Minibinder design against a Sphingomonas GAF domain-containing protein

The site on this Sphingomonas GAF domain-containing protein posed the problem of gripping a loop. Much of it was an N-terminal stretch without regular secondary structure, rich in hydrophobic side chains and prolines, with charged residues nearby. A binder had to cover the greasy surface while leaving partners for backbone amides and charges. All structures and binding effects described here are computational predictions rather than laboratory measurements.

Target sequence: MGPKLKPIFHALAPLLRGEKQRQAAVDKHRDAIGKRSPALQAIVDEVAALFGTVSGVVTLIDRQTQHILACHGPELTSGPRDISFCGHTIANPKDIMCVFDAANDPRFAGNPLVLGSPNIRFYVGMPMLSPEGEALGALCAIDSHPRMKLLPEQSKRLRELALQAAEILAIERRQD

Starting binder, 69 residues in three helices: MLEELFEEYFEEQKKVIKSGKEEDADEVNRSFGKKLYEPVEDDDEIDLYNELHKEVVKELNEIWIEKQQ

Predicted starting complex, target first:
Amino acid sequence: MGPKLKPIFHALAPLLRGEKQRQAAVDKHRDAIGKRSPALQAIVDEVAALFGTVSGVVTLIDRQTQHILACHGPELTSGPRDISFCGHTIANPKDIMCVFDAANDPRFAGNPLVLGSPNIRFYVGMPMLSPEGEALGALCAIDSHPRMKLLPEQSKRLRELALQAAEILAIERRQD
Amino acid sequence: MLEELFEEYFEEQKKVIKSGKEEDADEVNRSFGKKLYEPVEDDDEIDLYNELHKEVVKELNEIWIEKQQ
């Protein structure tokens, strides 16, 4: 039984101005992939609690791939940048992206992650910046149930946690 | 040039609409996506790419939904 009155096409994650410089910054953090940093795990645990979501996630957005650096909740694996929500988040590196109900957002309603498992409805994410100011990825909270509002204290804490996650990434890329 | 590439993309995705095989939409994205973004170099082309993609997706969804009614 196919979908009725539902979109099946979704917006691919946008291309970004300055992508070469951004990718160069991402490349300095590739060792974070697979590391299972306990410090990053603490961050994703807190962001999931902050929003009461099933998942909290730290991502690294490569040219073609979203890497999962830390995850609270169901285990997530790397996947295409093109279908990622964090790929959209990093397009505005100083701003929180909040999607209250992805099923009603023209960018995401036809997205495979919305139409199928994990059936994303709520997404809120804040970019993590390199010391040079490049967006590496995002700290986000994800749930299969929509939300109605974003509280100011939630926004403030998300920004603080994203700064902390960015600092952890910067510290952990150095071996000295 | 980008407009012509997005017209090709649009036509490929219309074949998905005609067939009704929803999963093929992502296959077209995987197979065609590099063709769309690879020639894009400067910021104006990036802006145009993002605008065209958004417009094409909106139009494709309108066509799909109308067909289902």
């Amino acid at each position: 039984m196919g979908p009725k009155l539902k979109p099946i096409f979704h917006a691919l994650a946008p291309l970004l101005r300055g992508e070469k410089q951004r990718q160069a910054a991402v490349d300095k953090h590739r060792d974070a992939i697979g590391k299972r940093s306990p410090a990053l795990q603490a961050i994703v645990d807190e962001v999931a609690a902050l929003f009461g979501t099933v998942s909290g996630v730290v991502t690294l957005i490569d040219r073609q791939t979203q890497h999962i650096l830390a995850c609270h909740g169901p285990e997530l694996t790397s996947g295409p940048r093109d279908i990622s929500f964090c790929g959209h988040t990093i397009a505005n590196p100083k701003d929180i992206m909040c999607v209250f109900d992805a099923a009603n957002d023209p960018r995401f309603a036809g997205n495979p992650l919305v139409l199928g498992s994990p059936n994303i409805r709520f997404y809120v994410g804040m970019p993590m910046l390199s010391p040079e100011g490049e967006a590496l990825g995002a700290l986000c909270a994800i749930d299969s149930h929509p939300r109605m509002k974003l509280l100011p204290e939630q926004s403030k804490r998300l920004r603080e946690l994203a700064l902390q996650a960015a600092e952890i990434l910067a510290i952990e890329r150095r071996q000295d | 040039m980008l407009e012509e590439l997005f017209e090709e993309y649009f036509e490929e995705q219309k074949k998905v609409i005609k067939s009704g095989k929803e999963e093929d939409a992502d296959e077209v994205n995987r197979s065609f996506g590099k063709k769309l973004y690879e020639p894009v170099e400067d910021d104006d082309e990036i802006d145009l790419y993002n605008e065209l993609h958004k417009e094409v997706v909106k139009e494709l969804n309108e066509i799909w939904i109308e067909k289902q009614q």

Each candidate was built on the working design, the best-ranked sequence up to that point, and compared with it.

G33V, in the binder's second helix, gave a predicted gain and became the working design. Glycine had made no steady contact, whereas valine rested against target Asp82. The binder's Phe32 also reached target Leu12, and its Gln68 reached target Lys4. Adding a small side chain probably filled unused space and may have steadied the helix.

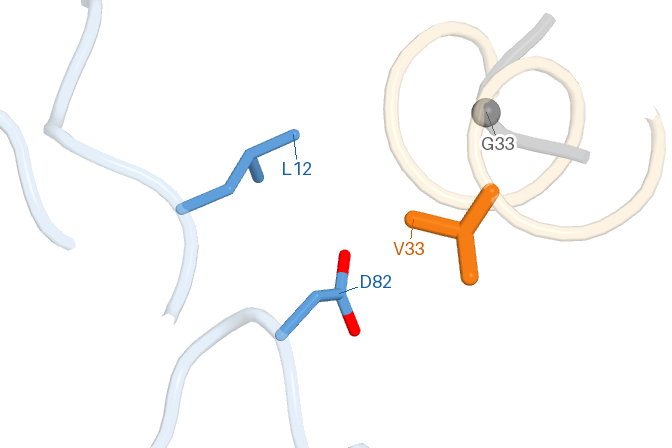
G33V beside target Leu12 and Asp82, with the old side chain in gray, the new one in orange and target residues in blue. Each close-up shows one of several predicted models, with close polar atoms joined by dashes; the text goes by what most predictions agree on, which may be fewer bonds.

L60G, in the third helix, sent computed binding sharply down and was discarded. Leucine had lain against target Phe9, which glycine only grazed. Despite new contacts elsewhere, binder Glu22, Ala25 and Asn29 lost their hold on target Ile8, Phe9 and Leu12, respectively. Removing the leucine probably opened the hydrophobic enclosure around the target's aromatic ring.

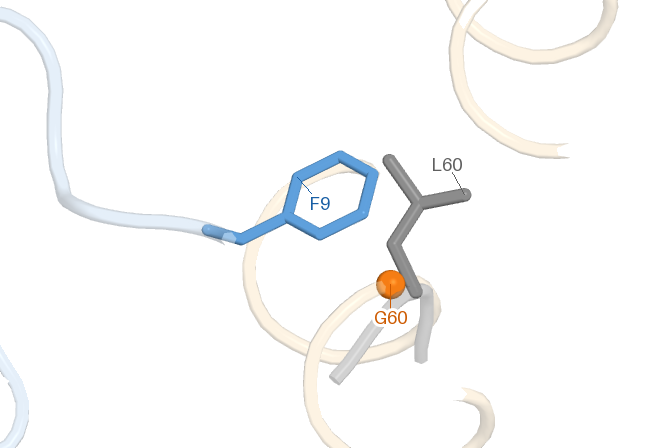
L60G with target Phe9.

E38D+Y49P ranked far worse, and no reliable complex could be modelled. The binder's Glu38, in the second helix, had lacked a steady target contact, but its Tyr49, in the third, had covered target Leu15. Proline was the likelier culprit, since it removes the aromatic ring and interrupts helical hydrogen bonding, though neither substitution was tested alone.

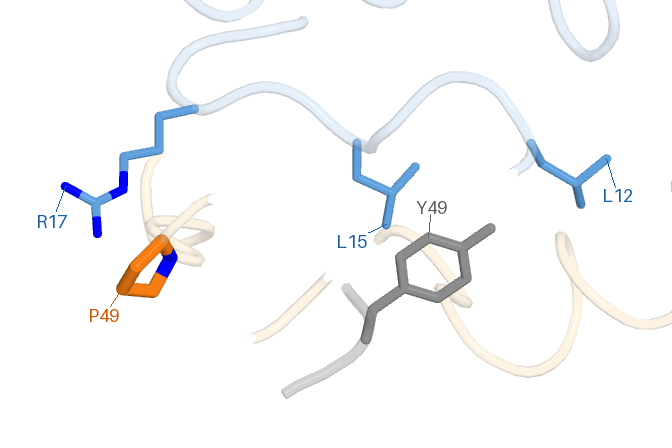
Y49P laid onto the earlier design's pose, with target Leu12, Leu15 and Arg17.

E22M+D26S brought a large predicted loss, leaving the binder's placement uncertain. In its second helix, Glu22 had touched target Ile8 and Asp26 had touched target Pro112. The pair removed two negative charges and shortened one side chain, but those earlier contacts did not explain so severe a result.

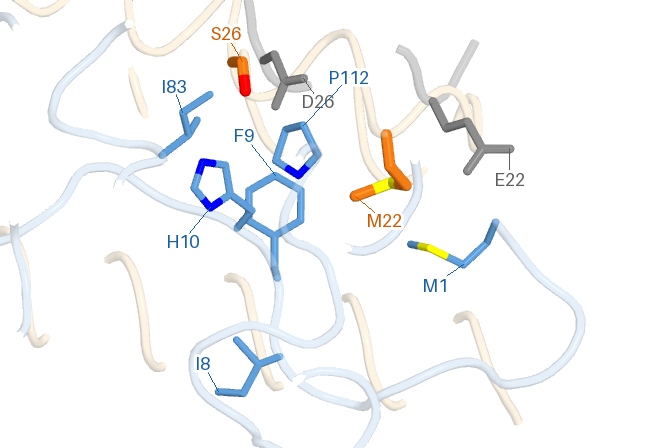
E22M+D26S with target residues including Ile8, Phe9, His10 and Pro112.

D47P+N50A+V57D was predicted to destabilize the complex severely, and no dependable binding mode emerged. All three lay in the binder's third helix. Asp47 had formed a salt bridge with target Arg17, Asn50 had touched target Pro14 and hydrogen-bonded to the target backbone at Leu15, and Val57 had met target Phe9 and His10. Losing both polar links, putting proline in a helix and placing a charge beside an aromatic ring could each have contributed.

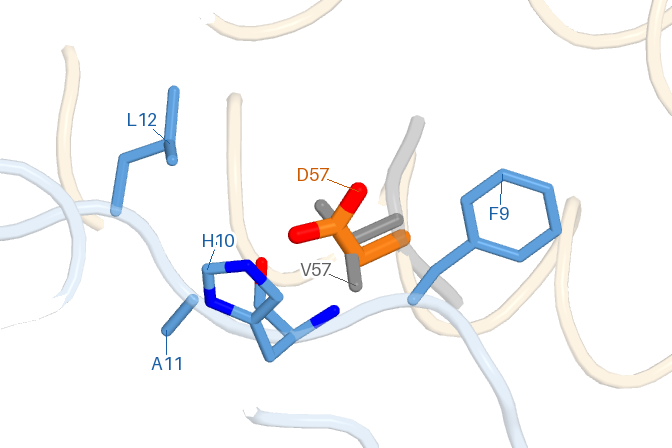
V57D with target Phe9, His10, Ala11 and Leu12.

With F32L+I46F, computed binding fell steeply and the model settled on no trustworthy arrangement. Binder Phe32, in the second helix, had contacted target Leu12, while binder Ile46, in the third, had nestled against target Leu15, Leu16 and Arg17. Both replacements were hydrophobic, so the trouble may have been shape, with less bulk at one position and more at the other.

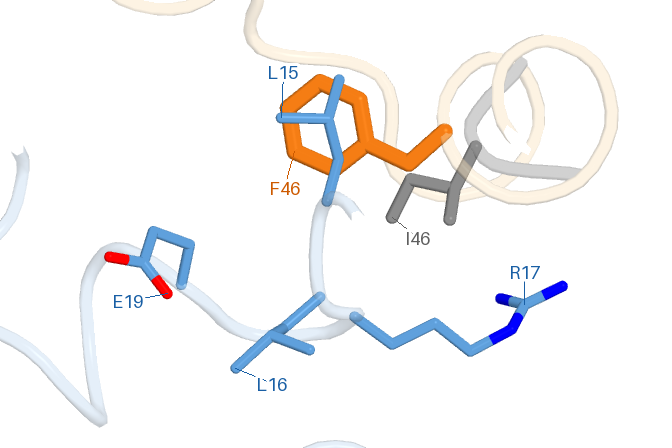
I46F with target Leu15, Leu16, Arg17 and Glu19.

I17V+R30L ranked worse and was dropped. In the binder's first helix, Val17 still met target Phe9 as isoleucine had. In the second, Leu30 gave up the contact that arginine had made with target Pro80. That lost reach offered one explanation, although the smaller valine might also have covered the ring less well.

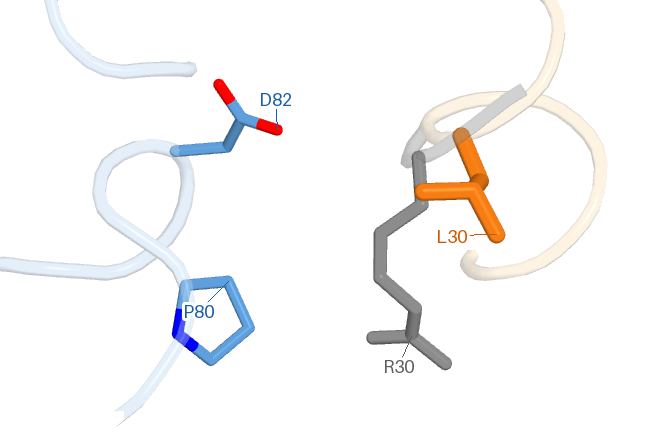
R30L with target Pro80 and Asp82.

A25I+N29T+I65F produced a large predicted gain and was carried forward. In the binder's second helix, Ile25 added target Ile8 to alanine's contact with target Phe9, while Thr29 merely brushed target Leu12, on which asparagine had rested, and target Asp82. In the third helix, Phe65 spanned target Leu5, Lys6 and Pro7, where isoleucine had reached only the leucine. Binder Tyr37 also picked up target Ala13 and Asp82. Broader hydrophobic coverage of the loop plausibly helped, but the credit belonged to the three substitutions together.

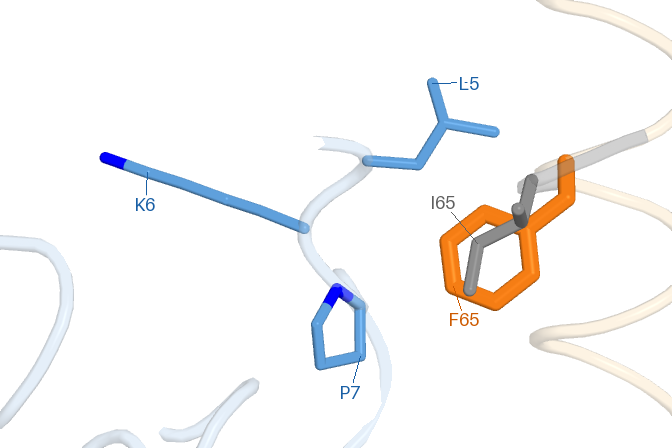
I65F with target Leu5, Lys6 and Pro7.

Y37R, in the binder's second helix, was predicted to destabilize the complex greatly and was rejected. Tyrosine had hydrogen-bonded to the target backbone at Ala13 and lain against target Ala13, Leu15, Arg63, Arg81 and Asp82. Arginine kept the hydrogen bond but packed only against the leucine and aspartate. The binder's Arg30 also lost target Pro80 and its salt bridge to target Asp82. A flexible cation near two target arginines was probably a poor replacement for a broad ring.

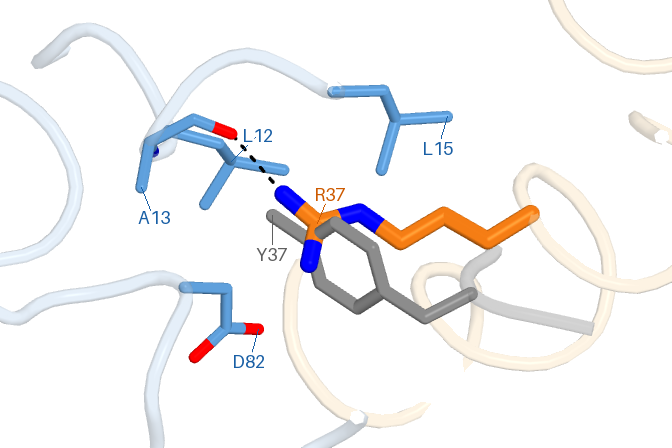
Y37R with target Leu12, Ala13, Leu15 and Asp82, the old binder laid onto the new pose.

L2M+I25V+N61F ranked much worse, and the modelled binder shifted on the target. Its Met2, in the first helix, lost leucine's contact with target Leu15. Its Val25, in the second, kept target Ile8 and Phe9 and added Pro7. In the third, Asn61 had touched target Pro7 and Phe9 and hydrogen-bonded to the backbone of target Ile8 and Phe9. Phenylalanine cannot make those side-chain bonds, and instead met target Ile8, Asn104, Pro106 and Ala109. Losing this polar anchor may have let the binder slip.

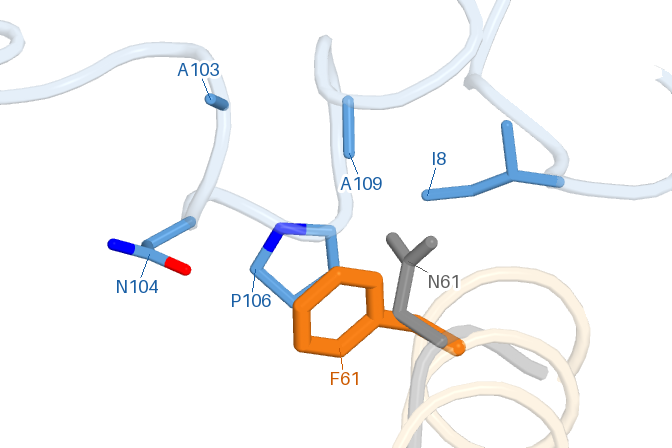
N61F with target Ile8, Ala103, Asn104, Pro106 and Ala109, the old binder laid onto the new pose.

I25W+I46L+N61I led to a large predicted loss, with no credible placement of the binder. Its Ile25 had contacted target Ile8 and Phe9, and its Ile46 target Leu15 and Leu16. Tryptophan may have crowded the first spot, and leucine changed the branching at the second. Replacing binder Asn61 again removed the amide that had bonded to the target backbone, a suggestive but unisolated link with the previous candidate.

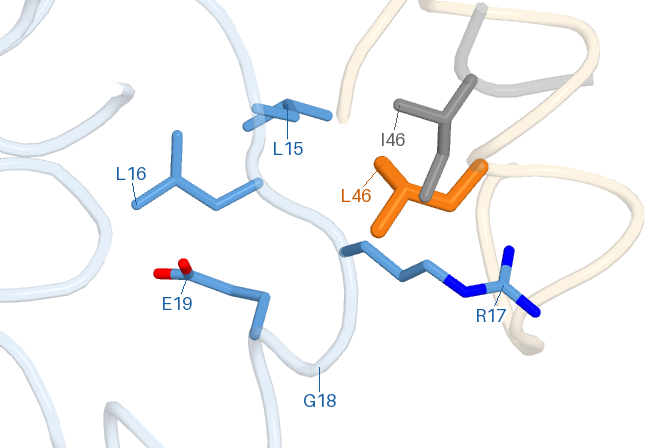
I46L with the target stretch from Leu15 to Glu19.

For I17F+R30A, computed binding dropped heavily and the structure of the complex was left in doubt. Binder Ile17 had rested on target Phe9, where a second ring may not have fitted. Binder Arg30 had lain against target Pro80 and paired with target Asp82, and alanine offered neither its length nor its charge.

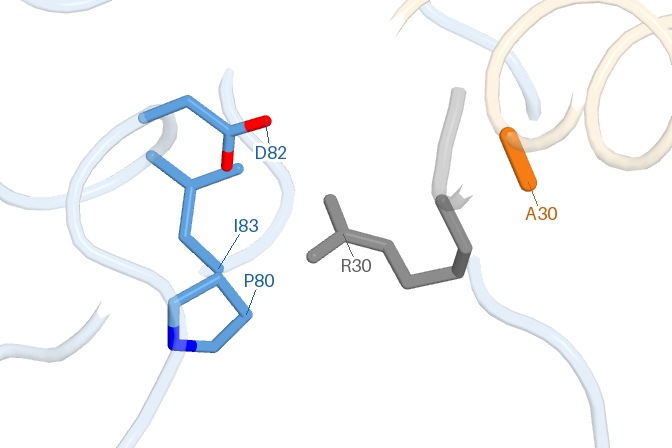
R30A with target Pro80, Asp82 and Ile83.

Q13L+H53S ranked better and became the working design. In the binder's first helix, Leu13 kept glutamine's contact with target Phe9. In the third, Ser53 still touched target Leu12 but gave up histidine's hydrogen bond to that residue's backbone and its contact with target Ala11. Elsewhere some contacts lapsed, while binder Asp26 regained target Pro112 and binder Tyr37 gained target Gln64 and a backbone hydrogen bond to target Arg63. Leucine may have suited the aromatic ring better, or serine may have let the helices settle differently.

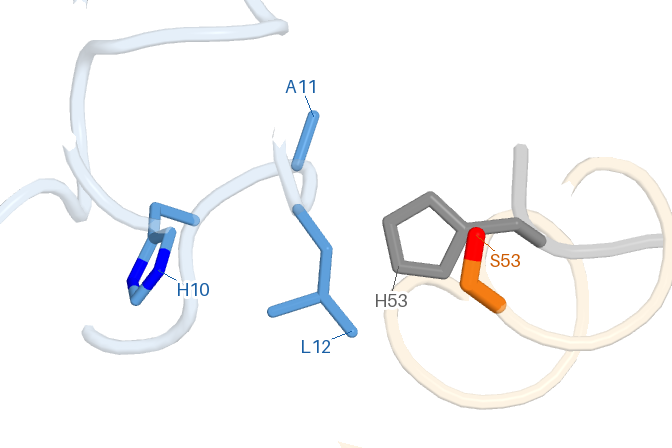
H53S with target His10, Ala11 and Leu12.

D26F+V57I left computed binding essentially unchanged and was not kept. Binder Phe26 added target Pro80 to aspartate's contact with target Pro112, whereas binder Ile57 retained target Phe9 but lost valine's contact with target His10. The effects may have cancelled, or both may have been small.

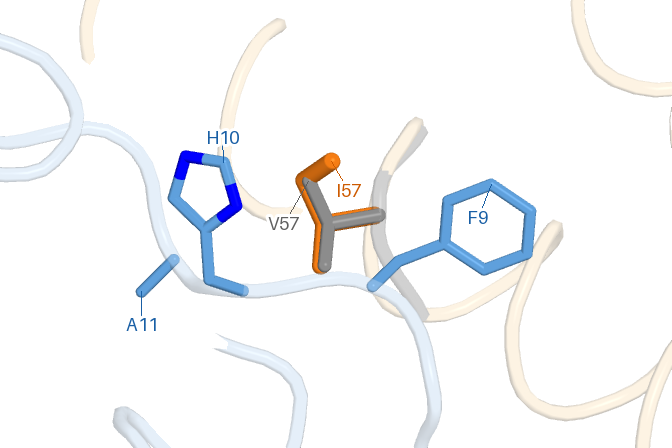
V57I with target Phe9, His10 and Ala11.

L13T+R30V was predicted to destabilize the complex substantially and was set aside. Binder Thr13 still touched target Phe9, though with a smaller, more polar side chain than leucine. Binder Val30 kept arginine's contact with target Pro80 but could not form its salt bridge to target Asp82, and binder Val57 lost target His10. Poorer cover of the ring and the missing charge pair were both plausible causes.

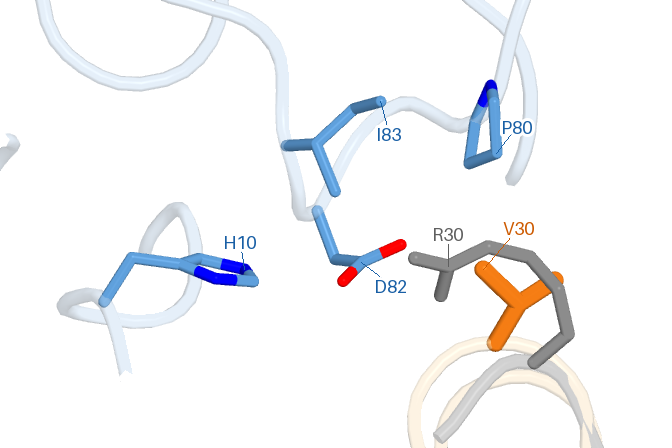
R30V with target His10, Pro80, Asp82 and Ile83.

The best design overall carried Q13L+A25I+N29T+G33V+H53S+I65F. It ranked far better than the start, and its interface was predicted with confidence.

Final binder: MLEELFEEYFEELKKVIKSGKEEDIDEVTRSFVKKLYEPVEDDDEIDLYNELSKEVVKELNEIWFEKQQ

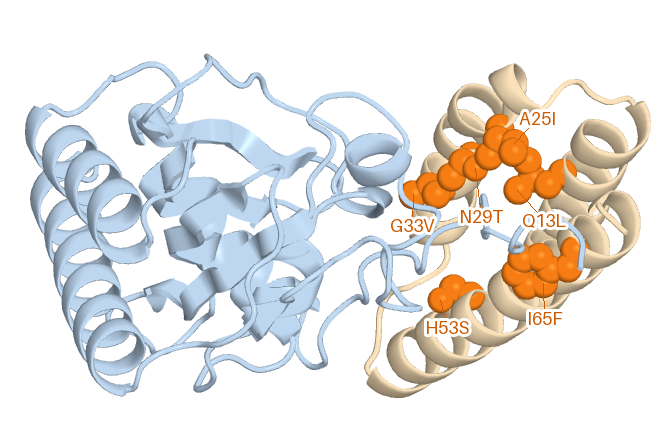
The whole final complex, with the target in pale blue, the binder in pale orange and side chains that differ from the start as orange spheres.

The predictions favored an aliphatic enclosure for target Phe9, built from binder Leu13, Ile17, Ile25, Val57 and Leu60, with binder Phe65 covering target Leu5 through Pro7. Around target Leu15 they favored keeping binder Tyr37, Ile46 and Tyr49, and beside target Asp82 a valine at binder position 33. Substitutions tested alone gave the clearest evidence, supporting valine over glycine at 33, leucine over glycine at 60 and tyrosine over arginine at 37.

The favored designs also kept their polar anchors: binder Asn50 and Asn61 for the target's loop backbone, binder Asp47 for target Arg17, and binder Arg30 for target Pro80 and Asp82. Every candidate that replaced one of these ranked worse, although always alongside other substitutions. With the same caveat, the predictions argued against proline in the third helix, a charge at binder position 57, and aromatic bulk at binder positions 17, 25, 46 and 61.